# Reading the interface of a minibinder against a DUF3489 protein

The target is a DUF3489 domain-containing protein from Paracoccaceae.

Target sequence: MQDKTINNALLALRRQIDRDNLDGMDHVEALLSLRGVPIPRLSPARKPDVAGKGVMARMIIEALQAGHSTQSGVTAHVAARRPDLSEWDAYRRTSLCLARLKRSGRVVREGRAWRLANKGVIMA

Starting binder, 64 residues: MSKEIADFMFNELVKAFKHGYYPVEDAIFMTENIIYDIEDKPEFKEHVKKFKELLELYKEKRNQ

Folding the sequences together gives this model.
Amino acid sequence: MQDKTINNALLALRRQIDRDNLDGMDHVEALLSLRGVPIPRLSPARKPDVAGKGVMARMIIEALQAGHSTQSGVTAHVAARRPDLSEWDAYRRTSLCLARLKRSGRVVREGRAWRLANKGVIMA
Amino acid sequence: MSKEIADFMFNELVKAFKHGYYPVEDAIFMTENIIYDIEDKPEFKEHVKKFKELLELYKEKRNQ
């Protein structure tokens, strides 16, 4: 059988162990390491965003425009519009979207506060 | 944020540390944001300590 088939089965088992909180993660990772397979990051299971990614960024920008400046304040704005999200999911998605907006120059961090970037800085 | 949610967030970030769920910089970013939100609240004193220790582990991993 192909080495790719074995490696893919181990990677799939690793995802299942993580998703279902099963025992055996250390053993599967050890087997992957012995086989020389790079161990990738795991994505959290079953956290689809049916509203789409542009909607999250829009809600965050709206929260900042409304005067919210903390992670908690922005998350509360998002959670009010997405009651389907758990508190952790709203917090996590808000934090990751803020990081993306910061990397793209749309927001800036000043100490512990978030703000929309000024036009001159963004245009650069 | 409740203490139950803070416990859940801590366990998720510990799991993410062990299994590499996020780029290390994003994990640092999330952990810092949680600390900033709770560090001035006395009911979260022990959580702040735990999150700060976890933050240092992520920072050490970044240096590898």

The target's site is largely helical and includes D18, Q71, S72, W88, Y91, R92, L96, A99 and R103, with R109 and W114 on strands and L42 and R112 in loops. The binder meets it with two helices and nearby loops.

All structures and changes in binding here are computed, not measured. Mutations are always in the binder, and each mutant is made from and compared with the baseline, the best design so far.

## Mutant 1

Binder loop residue Y22 lies against target P44 and R92, its backbone hydrogen-bonded to R41, while E32 in helix 2 grazes target R109. Could Y22Q + E32W cost the binder some of its grip?

Prediction: Yes, the modelled grip loosens greatly. No reliable bound arrangement emerges. Losing the ring or adding tryptophan's bulk could be responsible.

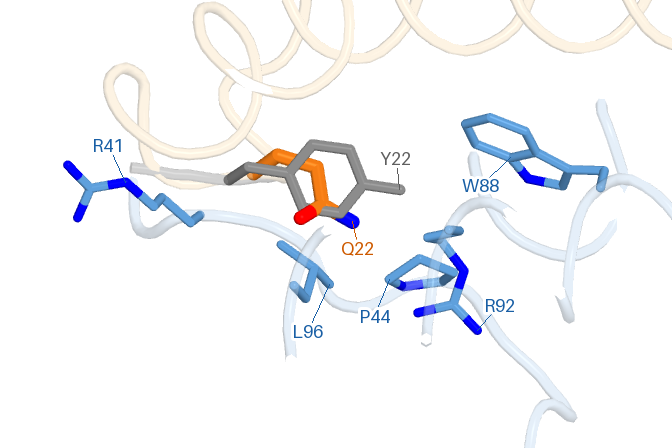
Y22Q overlaid on the baseline pose near target R41, P44 and R92, with the old side chain gray, the new orange and target residues blue. In every panel, a dashed line is a polar contact in that particular model; the description keeps to bonds found in a majority of the models.

## Mutant 2

Binder loop residue Y21 touches target L42 and hydrogen-bonds to D18. In helix 2, F29 covers target S95, L98, A99 and W114. Suppose Y21N + F29S is introduced: what happens to binding?

Prediction: Computed binding decreases. The binder's placement becomes uncertain, plausibly because small polar side chains cannot cover the nonpolar surface the rings did.

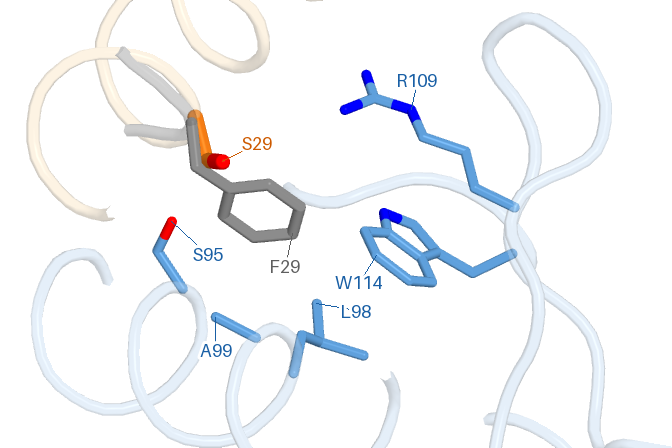
F29S overlaid on the baseline pose near target L98, A99 and W114.

## Mutant 3

H19, ending binder helix 1, touches target M25 and hydrogen-bonds through its backbone to R14. What does H19F do to the strength of the complex?

Prediction: It strengthens the modelled complex greatly, and this mutant becomes the baseline. F19 rests on target L42, a suitably nonpolar partner. The binder also repositions, bringing its I5 against target W88 and Y91 and its M9 against R92, so the benefit may extend beyond the ring itself.

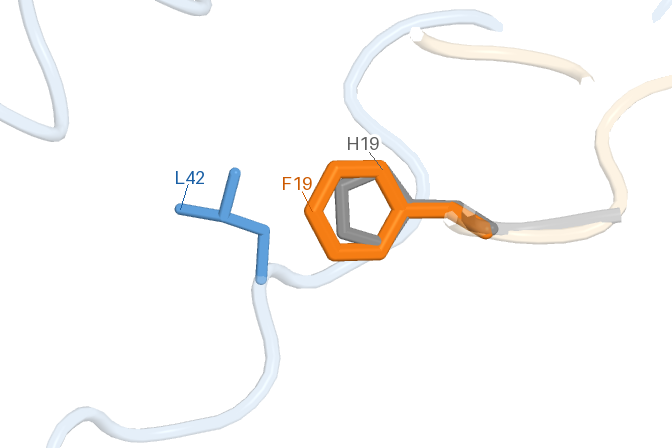
H19F beside target L42, with the old binder overlaid on the new pose.

## Mutant 4

E12 in binder helix 1 now forms a salt bridge with target R46 and touches R92. For E12Q, which way does binding move, if at all?

Prediction: Downward, with a large computed loss. Q12 lies on target W88, and binder I5 and M9 lose their recently gained contacts. Removing the charge probably releases an anchor of this particular pose.

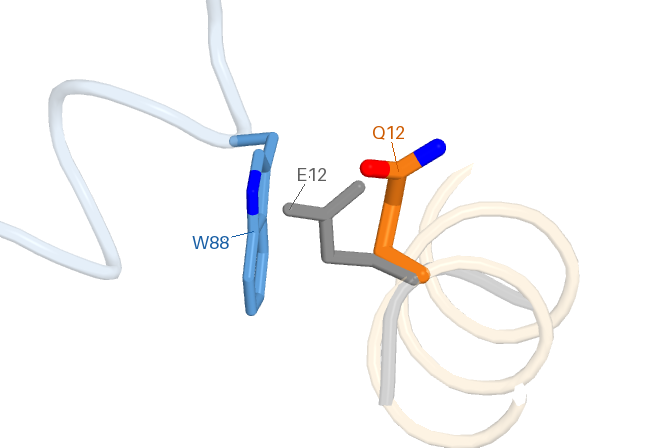
E12Q beside target W88, with the old binder overlaid on the new pose.

## Mutant 5

Binder F19 rests on target L42, and loop residue D40 only brushes target R112. Could F19Y + D40K loosen the binder's hold?

Prediction: Yes, the predicted hold is much looser. Y19 keeps L42 and adds target M25, but K40 puts a positive charge beside R112. Repulsion is a plausible cause, though the added hydroxyl cannot be excluded.

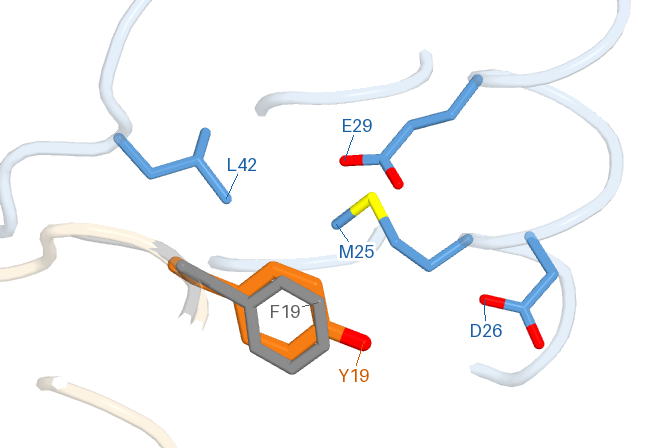
F19Y near target M25, E29 and L42, with the old binder overlaid on the new pose.

## Mutant 6

K15 in binder helix 1 forms a salt bridge with target D18 and hydrogen-bonds to its backbone. If K15E is introduced, what happens to binding?

Prediction: Computed binding stays about level, and the baseline stands. E15 has no lasting target contact. The lost pairing apparently contributes little, as is common where water competes for charged groups.

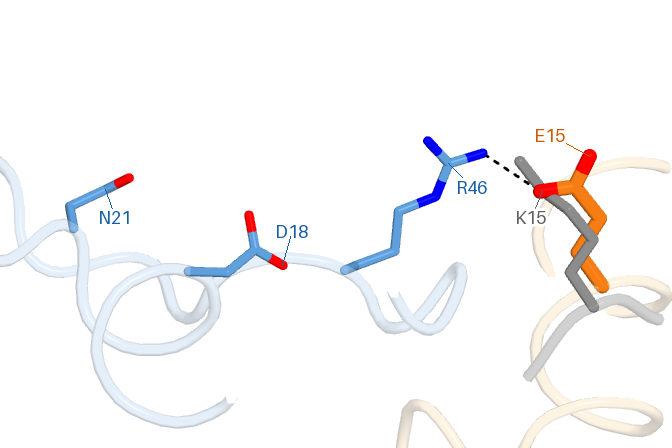
K15E near target D18, N21 and R46.

## Mutant 7

Binder I5 in helix 1 contacts target E87, W88 and Y91, while F29 now meets target A99 and K102. How does I5L + F29L affect the strength of the complex?

Prediction: The modelled complex is stronger, and both mutations enter the baseline. L5 keeps E87 and W88, and L29 keeps A99. Binder M30 gains target W88, while binder E12 loses its bridge to R46. Leucine preserves nonpolar character and favors helices, which may help, but neither mutation is tested alone.

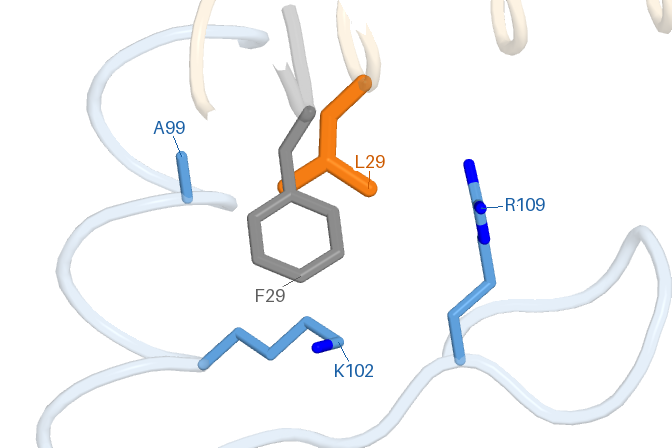
F29L near target A99, K102 and R109.

## Mutant 8

In this baseline, binder F19 lies against target E29 and I39, and binder E32 forms a salt bridge with target R109. For F19N + E32K, give the direction of any change in binding.

Prediction: Steeply downward in the model. Neither new side chain holds a target contact, and binder D26 loses its bridge to target R103. Lost packing and a positive charge near R109 could both contribute.

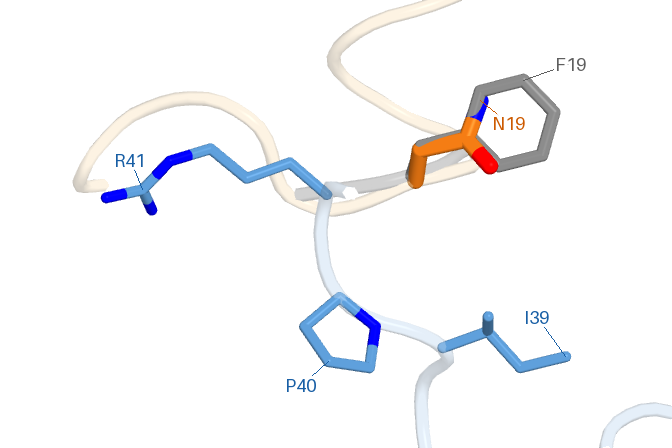
F19N near target I39, P40 and R41, with the old binder overlaid on the new pose.

## Mutant 9

F8 and E12 of binder helix 1 both lean on target W88. Could F8A + E12R cost the binder some grip?

Prediction: Yes, the computed grip weakens sharply. A8 merely grazes target N21, although R12 keeps W88 and forms a salt bridge with target D18. Uncovering the tryptophan probably costs more than the new bridge repays, but the effects are not separated.

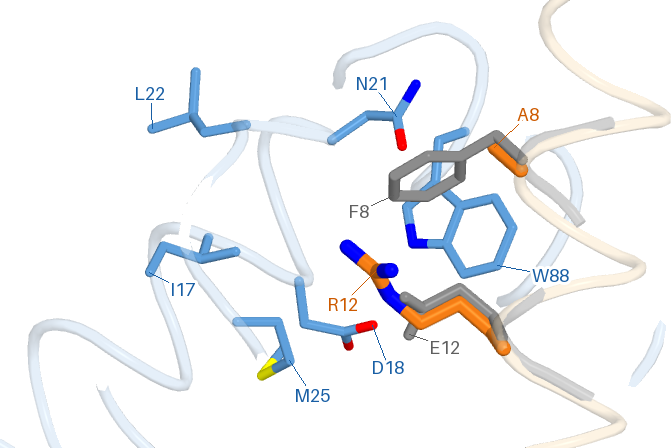
F8A + E12R near target D18, N21 and W88, with the old binder overlaid on the new pose.

## Mutant 10

In binder helix 2, D26 touches target L96 and A99 and pairs with R103, while M30 spans target W88, S95 and L96. What happens to binding with D26S + M30I?

Prediction: Predicted binding decreases greatly. S26 scarcely reaches L96, and I30 contacts W88 and R92. Serine cannot replace the salt bridge, and branched isoleucine may fit less well than flexible methionine.

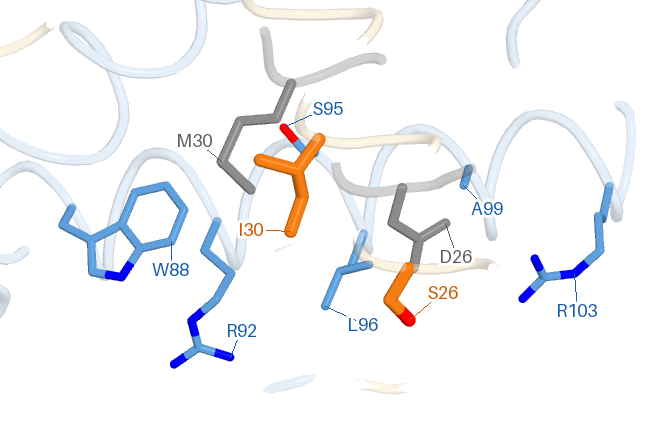
D26S + M30I near target W88, R92, L96 and R103.

## Mutant 11

M9 in binder helix 1 nestles against target W88 and Y91. What does M9K do to the strength of the complex?

Prediction: It weakens the modelled complex considerably. K9 keeps only W88, and binder M1 and D37 also lose interactions with Y91. This aromatic patch seems to suit an uncharged side chain, which avoids the cost of drawing a charge out of water.

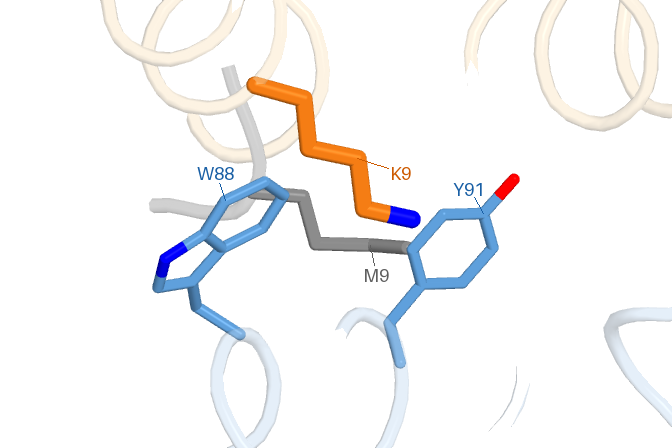
M9K beside target W88 and Y91.

## Mutant 12

Binder L5 touches target E87 and W88, and D37 in helix 2 hydrogen-bonds to target S72 and Y91. For L5I + D37K, indicate the direction of any change in binding.

Prediction: Downward, by a wide computed margin. The binder finds no dependable placement. Earlier baselines accommodate I5, so suspicion falls on lysine, which cannot accept hydrogen bonds as aspartate does.

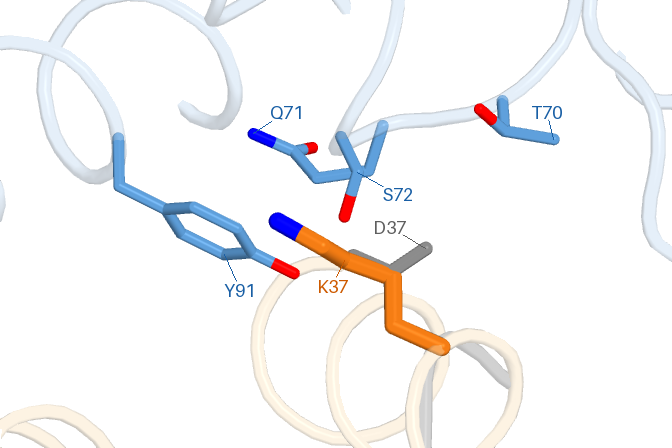
D37K overlaid on the baseline pose near target Q71, S72 and Y91.

## Mutant 13

Binder K15 pairs with target D18, and N33 in helix 2 hydrogen-bonds to target Q71, S95, R109 and W114. Could K15E + N33S weaken the binder's grip?

Prediction: No, the modelled grip stays much as before, and neither mutation is kept. E15 loses contact, while S33 retains bonds to R109 and W114 as the binder settles differently. Asparagine's fuller network appears dispensable.

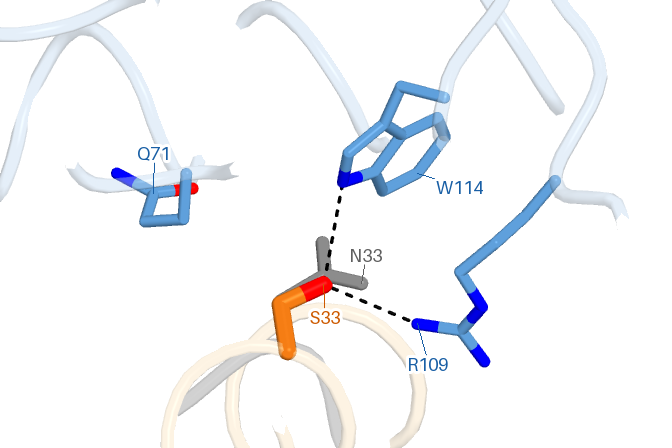
N33S near target Q71, R109 and W114, with the old binder overlaid on the new pose.

## Mutant 14

Binder E12 rests on target W88, and N33 still bonds to target Q71, S95, R109 and W114. Suppose E12K + N33S is introduced: what happens to binding?

Prediction: Computed binding increases, and both mutations join the baseline. K12 stays on W88, and S33 simply touches Q71. Binder M30 gains target R92, and the backbone of binder I34 bonds to target Y91. Lysine may suit the tryptophan's electron-rich ring, and serine may let helix 2 sit closer, but neither earns sole credit.

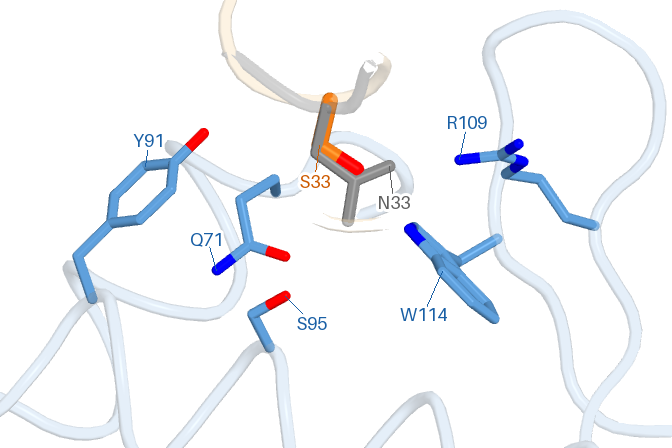
N33S near target Q71, Y91, S95, R109 and W114.

## Mutant 15

Binder F19 and Y21 both contact target L42, and Y21 hydrogen-bonds to target D18. What does F19H + Y21L do to the strength of the complex?

Prediction: Nothing notable in the model, so the baseline stands. H19 hydrogen-bonds to target R14 and E29, while L21 still covers L42. These contacts may offset the losses, so phenylalanine is evidently not the only option at 19.

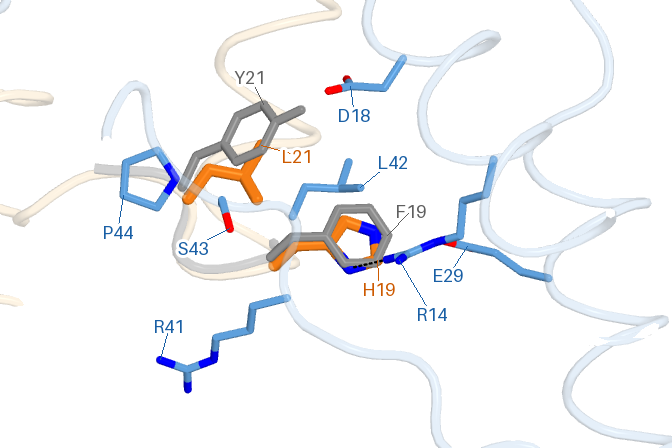
F19H + Y21L near target R14, D18, E29 and L42.

## Mutant 16

Binder K12 lies on target W88, while loop residue F44 has no persistent target contact. For K12Q + F44L, which way does binding move, if at all?

Prediction: Downward, as computed binding deteriorates. Q12 moves to target R92, binder M9 leaves W88, and L44 stays clear of the target. Glutamine again accompanies a loss at position 12, although F44L could act through the binder's own fold.

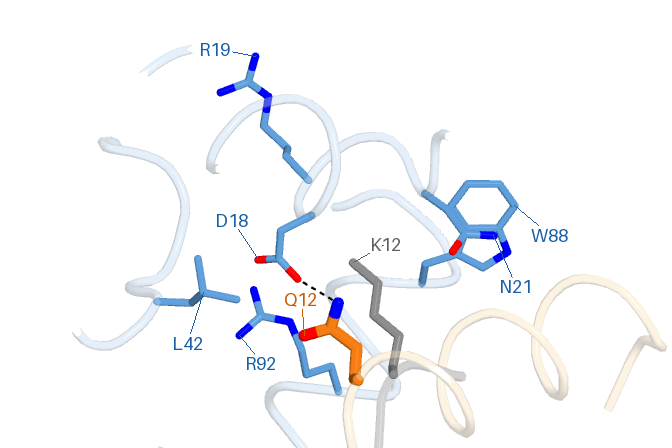
K12Q near target D18, W88 and R92.

## Mutant 17

Binder D37 continues to hydrogen-bond to target S72 and Y91. Could D37K alone cost the binder some of its grip?

Prediction: Yes, the predicted grip loosens drastically, leaving no trustworthy bound arrangement. This isolates the mutation suspected in mutant 12. The target's hydroxyl groups here apparently need a short acceptor, which long, positive lysine cannot provide.

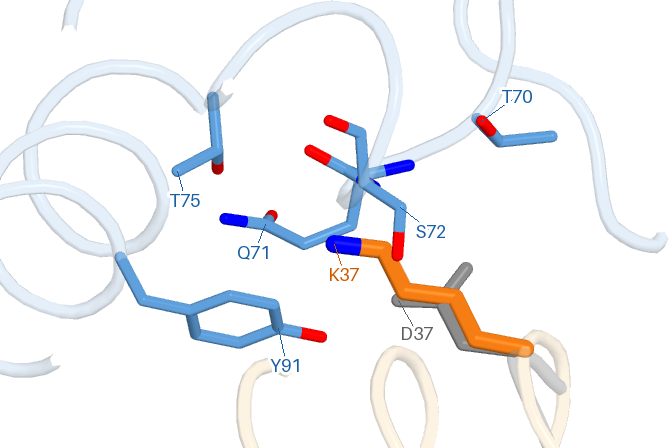
D37K overlaid on the baseline pose near target T70, S72 and Y91.

## What this target wants from a binder

The best design is mutant 14, carrying I5L + E12K + H19F + F29L + N33S. It is predicted to bind far better than the start, with a confidently modelled interface.

Final sequence: MSKELADFMFNKLVKAFKFGYYPVEDAILMTESIIYDIEDKPEFKEHVKKFKELLELYKEKRNQ

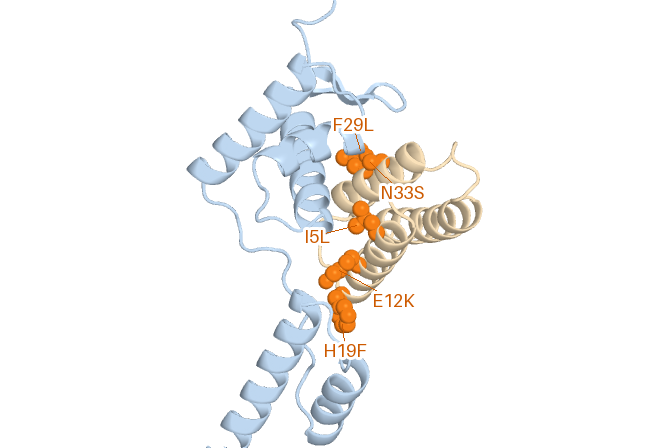
The final complex, with the target pale blue, the binder pale orange and side chains that differ from the start as orange spheres.

The predictions favor nonpolar cover for the target's helical patch around W88, Y91, L96 and A99, supplied by binder L5, F8, M9, L29 and M30, with Y22 against R92 and L96. Target L42 suits a hydrophobic partner at binder position 19 or 21. Binder K12 fits beside W88, and serine suffices at 33.

They also favor acidic side chains around this core: binder D37 for target S72 and Y91, D26 for R103, and E32 for R109. The salt bridge from binder K15 appears optional.

The clearest things to avoid are lysine at binder positions 9 and 37 and glutamine at 12, each predicted to be costly alone. Paired mutations give less certain warnings against lysines facing target R109 or R112, and against small or polar replacements for the binder's hydrophobic contacts.